# Reading a Binder Interface on an Archaeal Thymidylate Kinase

The target is a probable thymidylate kinase from Archaea, a type of enzyme that phosphorylates dTMP. The binder is a 64-residue miniprotein. No binding measurements inform this document: structures and outcomes alike are computed.

Target sequence: MFIVFEGIDGSGKTTQSGLLAKKLNAFWTCEPSNSSVGKLIREILSGKIKVDDKTLALLFAADRVEHTKLIKEELKRRDVVCDRYLYSSIAYQSIAGVDEDFIKSINRYALKPDVVFLLIVDIETALKRVKTKDIFEKKDFLEKVQNKYLELAEEYNFIVIDTTKKSINEIHKEILEYLKEYNKVYKL

Starting binder sequence: MKEEMEEKLEEYLDQYFELAIEEIAARNGKDGYGDSIITQEEFEEALEEYDELEKEFLKLLEKQ

Structure prediction before any mutation:
Amino acid sequence: MFIVFEGIDGSGKTTQSGLLAKKLNAFWTCEPSNSSVGKLIREILSGKIKVDDKTLALLFAADRVEHTKLIKEELKRRDVVCDRYLYSSIAYQSIAGVDEDFIKSINRYALKPDVVFLLIVDIETALKRVKTKDIFEKKDFLEKVQNKYLELAEEYNFIVIDTTKKSINEIHKEILEYLKEYNKVYKL
Amino acid sequence: MKEEMEEKLEEYLDQYFELAIEEIAARNGKDGYGDSIITQEEFEEALEEYDELEKEFLKLLEKQ
Repeated sequence: MFIVFEGIDGSGKTTQSGLLAKKLNAFWTCEPSNSSVGKLIREILSGKIKVDDKTLALLFAADRVEHTKLIKEELKRRDVVCDRYLYSSIAYQSIAGVDEDFIKSINRYALKPDVVFLLIVDIETALKRVKTKDIFEKKDFLEKVQNKYLELAEEYNFIVIDTTKKSINEIHKEILEYLKEYNKVYKL
Repeated sequence: MKEEMEEKLEEYLDQYFELAIEEIAARNGKDGYGDSIITQEEFEEALEEYDELEKEFLKLLEKQ
């Protein structure tokens, strides 16, 4: 089973994907990946290297092609839980000004997940969790990105989980309950 | 009783894991989109730490 987690920073995405991977004895992975392309993307995102926004979108797509090979290999043996995937590229890069149809086109070979969990959170709560002094400049951007994620949830049928005012364990149990129901409908 | 104790242990360790992830994120900083920078290797190390703590706590609970 190929499971994807999406959400803005401060949504609890990374914690929940890890807890699920541990519970399922799944392979945990993320994008940007450990590939040479993924390492270049991390240098760009850190600000060490500057590129055109369309170049960055192409690099994510290229990293995803190589990452798909690892994901397919692991799926022969176990479930895969991926922290960020194609939908991060659409959500963040379209809000940054890259044409959405372009982003979708360059990613046409992306492996389709079985389940996508979108973790949403109240923006003020997310900003408190990240505790950055640049918080005001990021608020408007993160609101737009999360609204874009919600549009994608309708388009791609994501499972939306509101993490506001829920404990880590409550969210984890909610995720497990959705997967239990998914397996009854599609596997059992 | 044993099952309830193991469930409470998992809840505690899950909270500890979130704090570990937050510490890594705070140490590494943010990217240009406000995302925390956490590598796959750092994440796997946090999971290994969880597993080691779980094993140690279960051993202690069995001695009680």

## The site

Which part of the target does the binder face? It meets a helix running through Thr14, Gly18, Leu19 and Lys22, the strand residues Phe27 and Trp28, and a loop with Asp9. Arg84, Tyr92, Phe141, Ile168 and Asn169 lie around these. The binder brings two helices and the loop joining them. Each design below is compared with the reference, the best design so far.

## Helix 2, facing Thr14, Gly18 and Trp28

Would you expect F43D to help this binder engage the target?

Result: No, it is predicted to hinder engagement severely, and the reference stays. In the reference, the binder's Phe43 packs against the target's Thr14, Gly18 and Trp28. With Asp43 the model offers no trustworthy placement. A likely reason is that a small, charged side chain cannot replace greasy, aromatic packing.

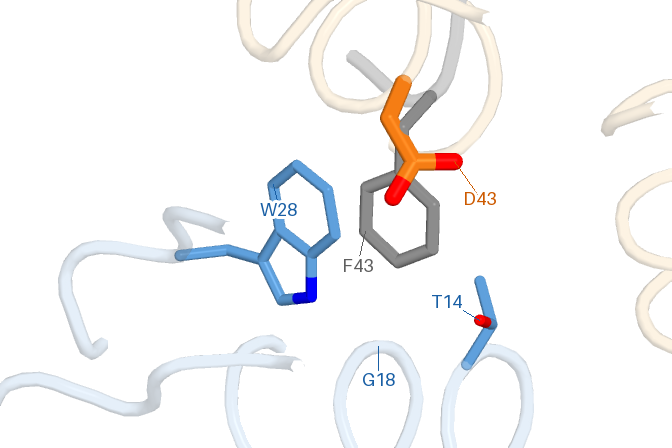
Close-up of F43D near the target's Thr14, Gly18 and Trp28, with the old side chain gray, the new one orange and the target's residues blue. These views use one predicted model apiece and draw its polar contacts as dashes; only those that persist from model to model count as bonds in the text.

Is it correct to say that the G34L/F43L/E44R variant outperforms the reference in binding the target?

Result: Incorrect; it is predicted to underperform, so the reference stays. Phe43 again loses its modelled packing, while Gly34 only grazes the target's Asp9 and Lys138 and Glu44 has no lasting contact. Leu43 is still greasy but lacks the aromatic ring, which may matter. With three swaps together, the blame cannot be assigned.

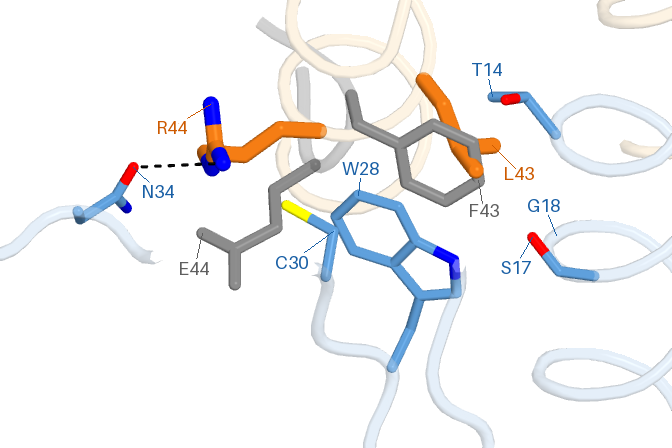
Close-up of F43L and E44R, with the target's Thr14, Ser17, Gly18, Trp28, Cys30 and Asn34.

## Helix 1, along Leu19, Ile168 and Asn169

Is E7S/E10P/D14G likely to make the binder stickier toward the target?

Result: No, stickiness is predicted to be about unchanged, and the reference stays. Glu7 gives up a salt bridge with the target's Lys173, and Asp14 trades packing on Leu19 for a few light touches. Meanwhile the binder's Glu11 gains hydrogen bonds to Ser167 and to the backbone of Ile168. Those gains may offset the losses.

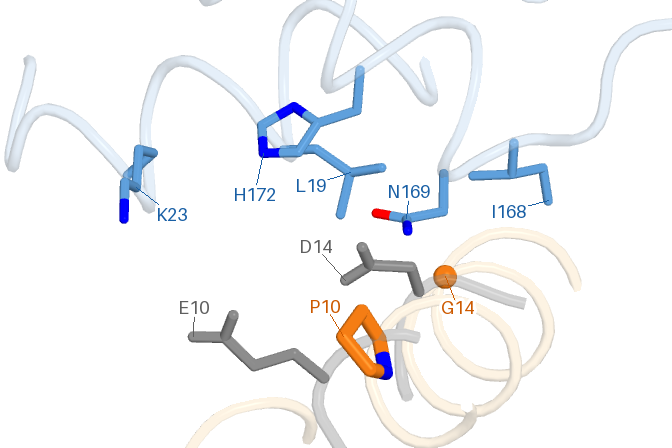
Close-up of D14G and E10P, with the target's Leu19, Lys23, Ile168, Asn169 and His172.

Would you expect E18Q to help this binder engage the target?

Result: No, predicted engagement is about the same, and the reference stays. Glu18 packs on the target's Thr15 and Ile168, and Gln18 does too. The swap removes a charge but keeps a similar size, which probably explains the even result: this contact does not seem to rely on the charge.

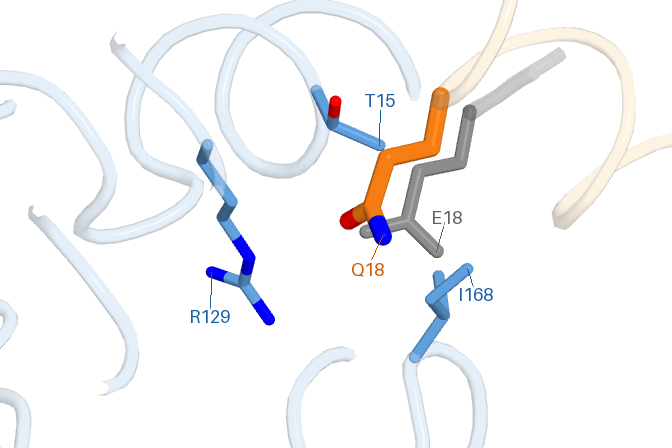
Close-up of E18Q, with the target's Thr15, Arg129 and Ile168.

## The loop, between Asp9 and Arg84

Is it correct to say that the D35F variant outperforms the reference in binding the target?

Result: Incorrect; predicted performance is on par, and the reference stays. Asp35 forms a salt bridge with the target's Arg84 and a hydrogen bond to Tyr92, but its negative charge sits close to Asp9. Phe35 packs on Arg84 and Tyr92 instead. Plausibly, the new packing and the loss of a like-charge clash pay for the lost polar contacts.

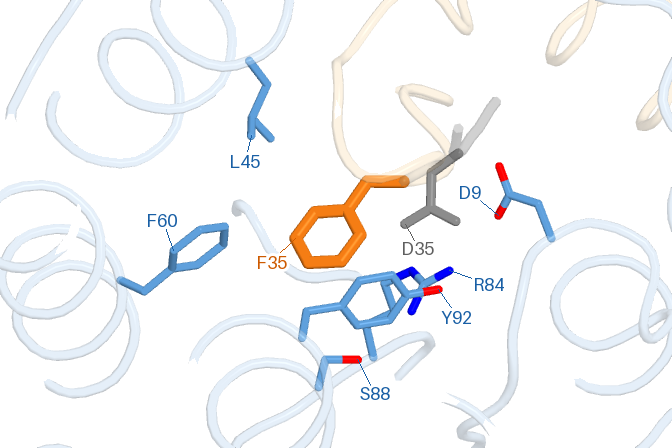
Close-up of D35F, with the target's Asp9, Leu45, Phe60, Arg84, Ser88 and Tyr92.

Is E11T/D14R/G32D likely to make the binder stickier toward the target?

Result: No, it is likely about as sticky as before, by prediction, and the reference stays. Thr11 exchanges packing on the target's Asn169 for a hydrogen bond to it. Arg14 keeps Leu19 and adds Ile168 and Asn169. In the loop, residue 32 keeps its backbone hydrogen bonds to Leu45 and Lys138. The contacts do not show why the added ones bring no gain.

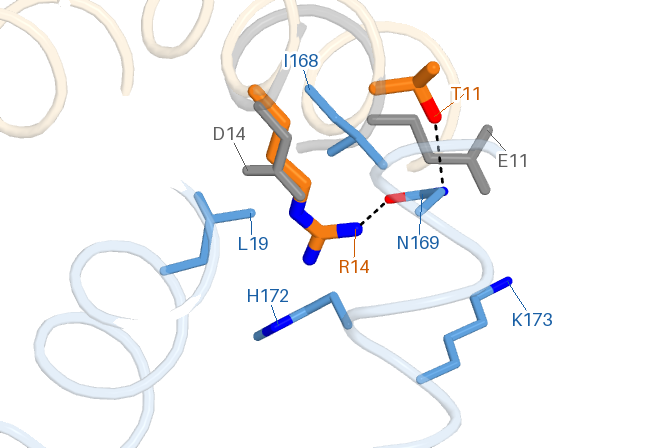
Close-up of D14R and E11T, with the target's Leu19, Ile168, Asn169, His172 and Lys173.

## Phe17, facing Thr15, Gly18 and Leu19

Would you expect F17T/G32W/G34R/I38W to help this binder engage the target?

Result: No, it is predicted to hinder engagement badly, and the reference stays. Phe17 packs on the target's Thr15, Gly18 and Leu19, and Gly32 makes backbone hydrogen bonds. The variant has no reliable modelled pose. Thr17 is smaller and more polar than Phe, and three bulky side chains enter the loop; either could contribute.

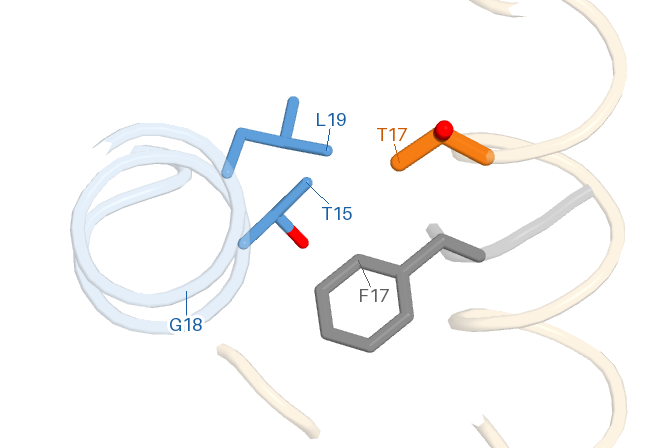
Close-up of F17T, the variant laid onto the earlier design's pose, with the target's Thr15, Gly18 and Leu19.

Is it correct to say that the E7L/E10Q/F17Y variant outperforms the reference in binding the target?

Result: Incorrect; it is predicted to underperform by a wide margin, and the reference stays. The changes put at risk Glu7's salt bridge with the target's Lys173 and Phe17's packing, and no dependable pose replaces them. Leu7 cannot form that salt bridge, but the mix hides which swap does the harm.

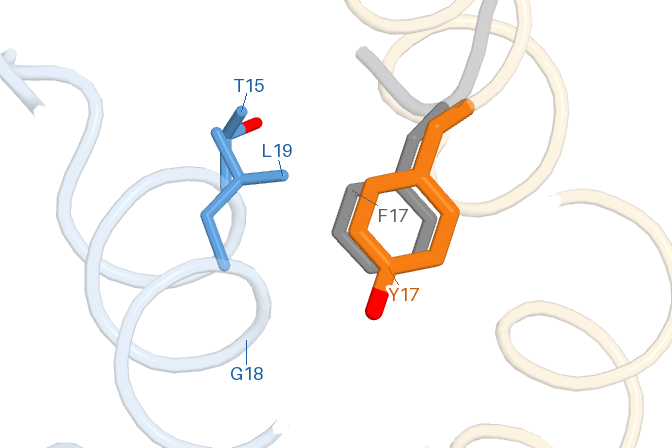
Close-up of F17Y, made alongside E7L and E10Q, with the target's Thr15, Gly18 and Leu19.

Is F17Y, on its own, likely to make the binder stickier toward the target?

Result: No, it is predicted to be less sticky, and the reference stays. Here the effect belongs to one residue. Tyr keeps the aromatic ring of Phe17 but adds a hydroxyl, and the modelled contacts with the target's Thr15, Gly18 and Leu19 can no longer be trusted. The added polar group probably suits this greasy contact poorly.

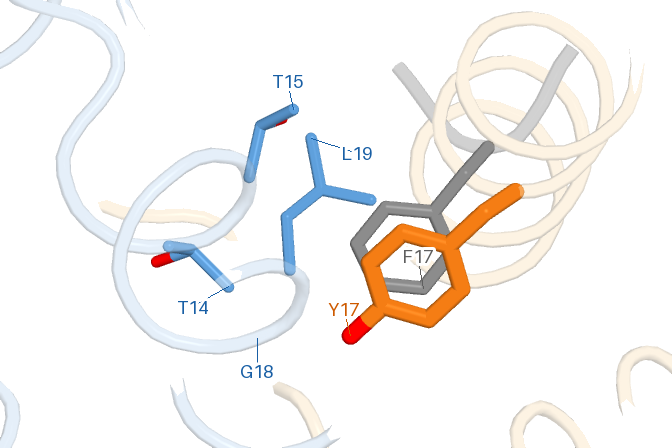
Close-up of F17Y as a single swap, with the target's Thr14, Thr15, Gly18 and Leu19.

## Both helices, from Lys173 to Lys22

Would you expect E7R/D14E/F43G/E54V to help this binder engage the target?

Result: No, it is predicted to hinder engagement strongly, and the reference stays. Glu7 and Glu54 form salt bridges with the target's Lys173 and Lys22, and Phe43 packs on Trp28. Arg7 would bring like charge toward Lys173, Val54 has no charge and Gly43 has no side chain. Any of these may contribute to the unsure pose.

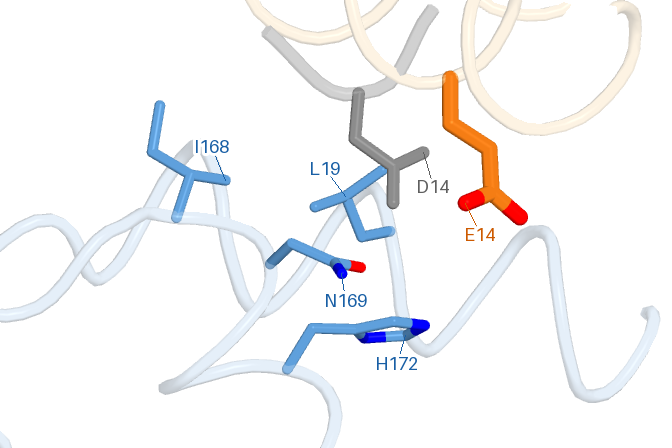
Close-up of D14E, with the target's Leu19, Ile168, Asn169 and His172.

Is it correct to say that the Q40D/F43Y/Y50F/E54Y variant outperforms the reference in binding the target?

Result: Incorrect; it is predicted to fall far short, and the reference stays. Gln40 hydrogen-bonds to the target's Asn34 and the backbone of Trp28, while Tyr50 and Glu54 both meet Lys22. None of this survives in a pose worth trusting. Tyr54 loses the charge that pairs with Lys22, one possible cause among four swaps.

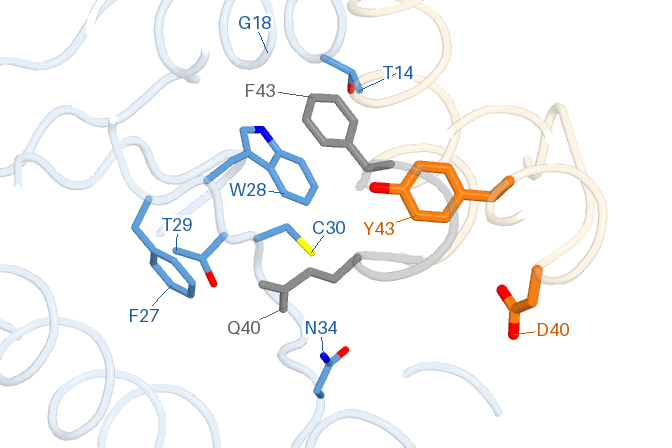
Close-up of F43Y and Q40D, the variant laid onto the earlier design's pose, with the target's Thr14, Gly18, Phe27, Trp28, Thr29, Cys30 and Asn34.

Is E18K/D31F/F43K/Y50F likely to make the binder stickier toward the target?

Result: No, it is likely far less sticky, by prediction, and the reference stays. Phe43's packing gives way to a charged Lys, and the model cannot place the variant with confidence. A charge facing the target's Thr14, Gly18 and Trp28 is a reasonable suspect, though the other swaps share the doubt.

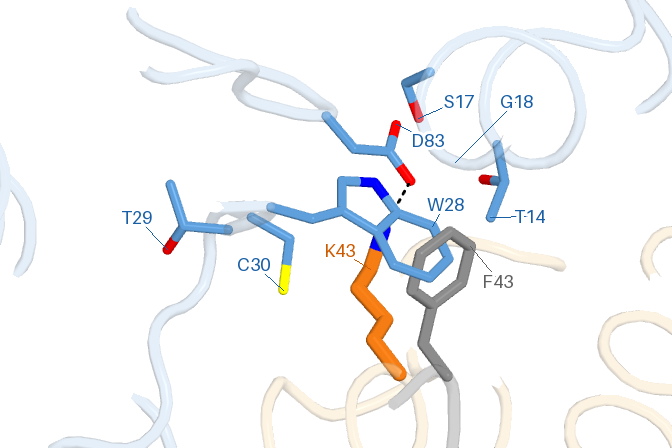
Close-up of F43K, with the target's Thr14, Ser17, Gly18, Trp28, Cys30, Thr29 and Asp83.

Would you expect F43M to help this binder engage the target?

Result: Yes, it is predicted to help greatly, and this design becomes the reference. Met43 keeps the packing on the target's Gly18 and Trp28 but drops Thr14, which the binder's Ile38 now covers. Glu10 also gains a salt bridge with Lys23. Met is greasy and flexible, which may suit this spot, though the contacts alone do not explain so large a gain.

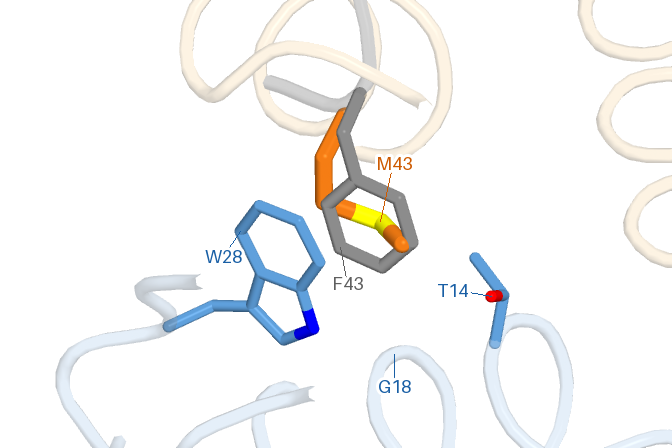
Close-up of F43M, with the target's Thr14, Gly18 and Trp28.

## Helix 1 and the loop, from Thr15 to Phe141

Is it correct to say that the F17D/K30R/D35N/I38N variant outperforms the reference in binding the target?

Result: Incorrect; it is predicted to do far worse, and the Met43 reference stays. Phe17 and Ile38 supply greasy packing, Lys30 a salt bridge with the target's Asp9, and Asp35 one with Arg84. The variant's pose is too uncertain to read. Replacing two greasy side chains with polar ones probably costs packing, but the shares are unknown.

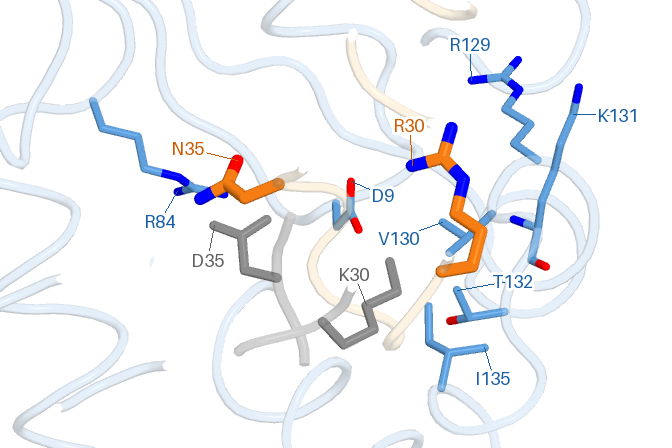
Close-up of D35N and K30R, the variant laid onto the earlier design's pose, with the target's Asp9, Arg84, Arg129, Val130, Lys131, Thr132 and Ile135.

Is E18D/A26E/I37Y likely to make the binder stickier toward the target?

Result: Yes, it is likely stickier, by prediction, and all three swaps join the reference. Asp18 keeps its packing on the target's Thr15 and Ile168 and adds a hydrogen bond to Thr15. Tyr37 moves from Pro32 to Arg42, while residue 26 loses its contact with Lys131. The salt bridge from Glu10 to Lys23 also goes. The new contacts may outweigh the lost ones, but the credit is shared.

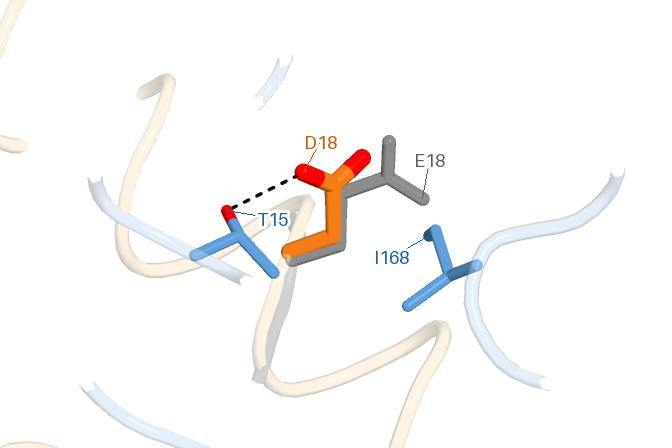
Close-up of E18D, with the target's Thr15 and Ile168.

Would you expect F17I/Y37L/T39F to help this binder engage the target?

Result: No, it is predicted to hinder engagement sharply, and the reference stays. Ile17 keeps only Leu19 of Phe17's three target contacts. Leu37 still packs on the target's Arg42, and Phe39 joins it there. Elsewhere, Lys30 and Ser36 lose their bonds with Asp9. Ile is greasy but smaller than Phe and not aromatic, which may account for part of the loss.

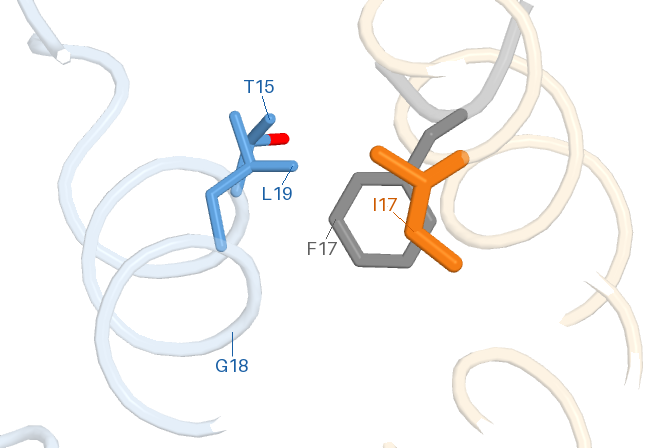
Close-up of F17I, with the target's Thr15, Gly18 and Leu19.

Is it correct to say that the G29N/Y33G/G34V/D35M variant outperforms the reference in binding the target?

Result: Correct; it is predicted to outperform the reference, and all four swaps are kept. Gly33 gives up Tyr33's packing, but Val34 now packs on the target's Tyr92, Lys138, Phe141 and Leu142, and Met35 on Leu45, Phe60, Arg84 and Tyr92. Lys30 loses its salt bridge with Asp9, while Ser36 adds a backbone hydrogen bond to that residue. Greasy side chains probably suit this largely nonpolar patch, though no single swap can claim the gain.

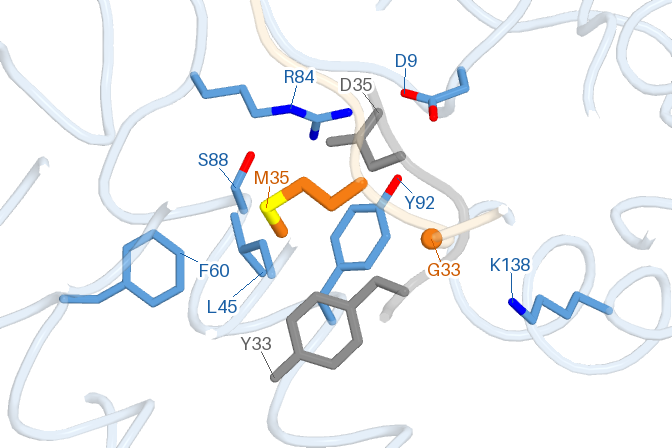
Close-up of D35M and Y33G, with the target's Asp9, Leu45, Phe60, Arg84, Ser88, Tyr92 and Lys138.

## The whole interface

Which design ends up best? It is the last one, carrying F43M, E18D/A26E/I37Y and G29N/Y33G/G34V/D35M. It is predicted to be far better than the start.

Final binder sequence: MKEEMEEKLEEYLDQYFDLAIEEIAERNNKDGGVMSYITQEEMEEALEEYDELEKEFLKLLEKQ

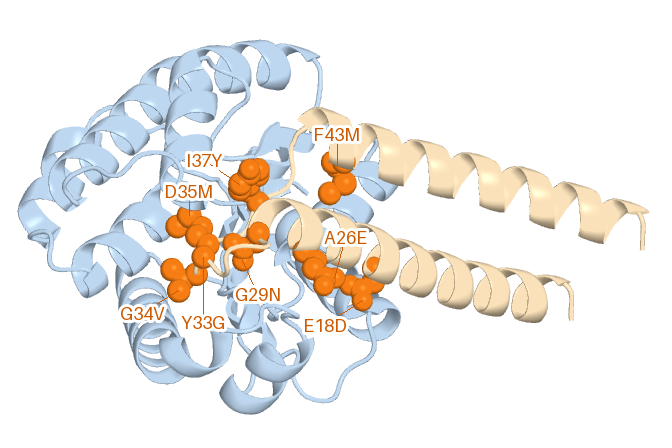
The whole final complex, with the target pale blue, the binder pale orange and the side chains that differ from the start shown as orange spheres.

## What this target wants from a binder

Which positions carry the interface? The predictions favor Phe at 17, against the target's Thr15, Gly18 and Leu19. Tyr alone is worse there, and Thr, Asp and Ile appear only in losing groups. At 43, facing Gly18 and Trp28, they favor Met over Phe and strongly disfavor Asp; Leu, Gly, Tyr and Lys also lose, but always in company.

What suits the loop? Val34 and Met35, beside Gly33, are favored as a set against Tyr92, Phe141 and their neighbors. Greasy bulk at 34 is no guarantee, since Leu34 sits in a losing group. Ser36 can hold Asp9 without help from Lys30's salt bridge.

Where is there freedom? Position 18 accepts Glu or Gln equally, and Asp within a winning group. Positions 11 and 14 also tolerate change in the groups tried.

What is best avoided? The predictions speak against charge at 43 and, less certainly, at 17. They also suggest caution about removing Glu54, which with Asp51 forms salt bridges to the target's Lys22: both groups that replace it lose, though other swaps share the blame.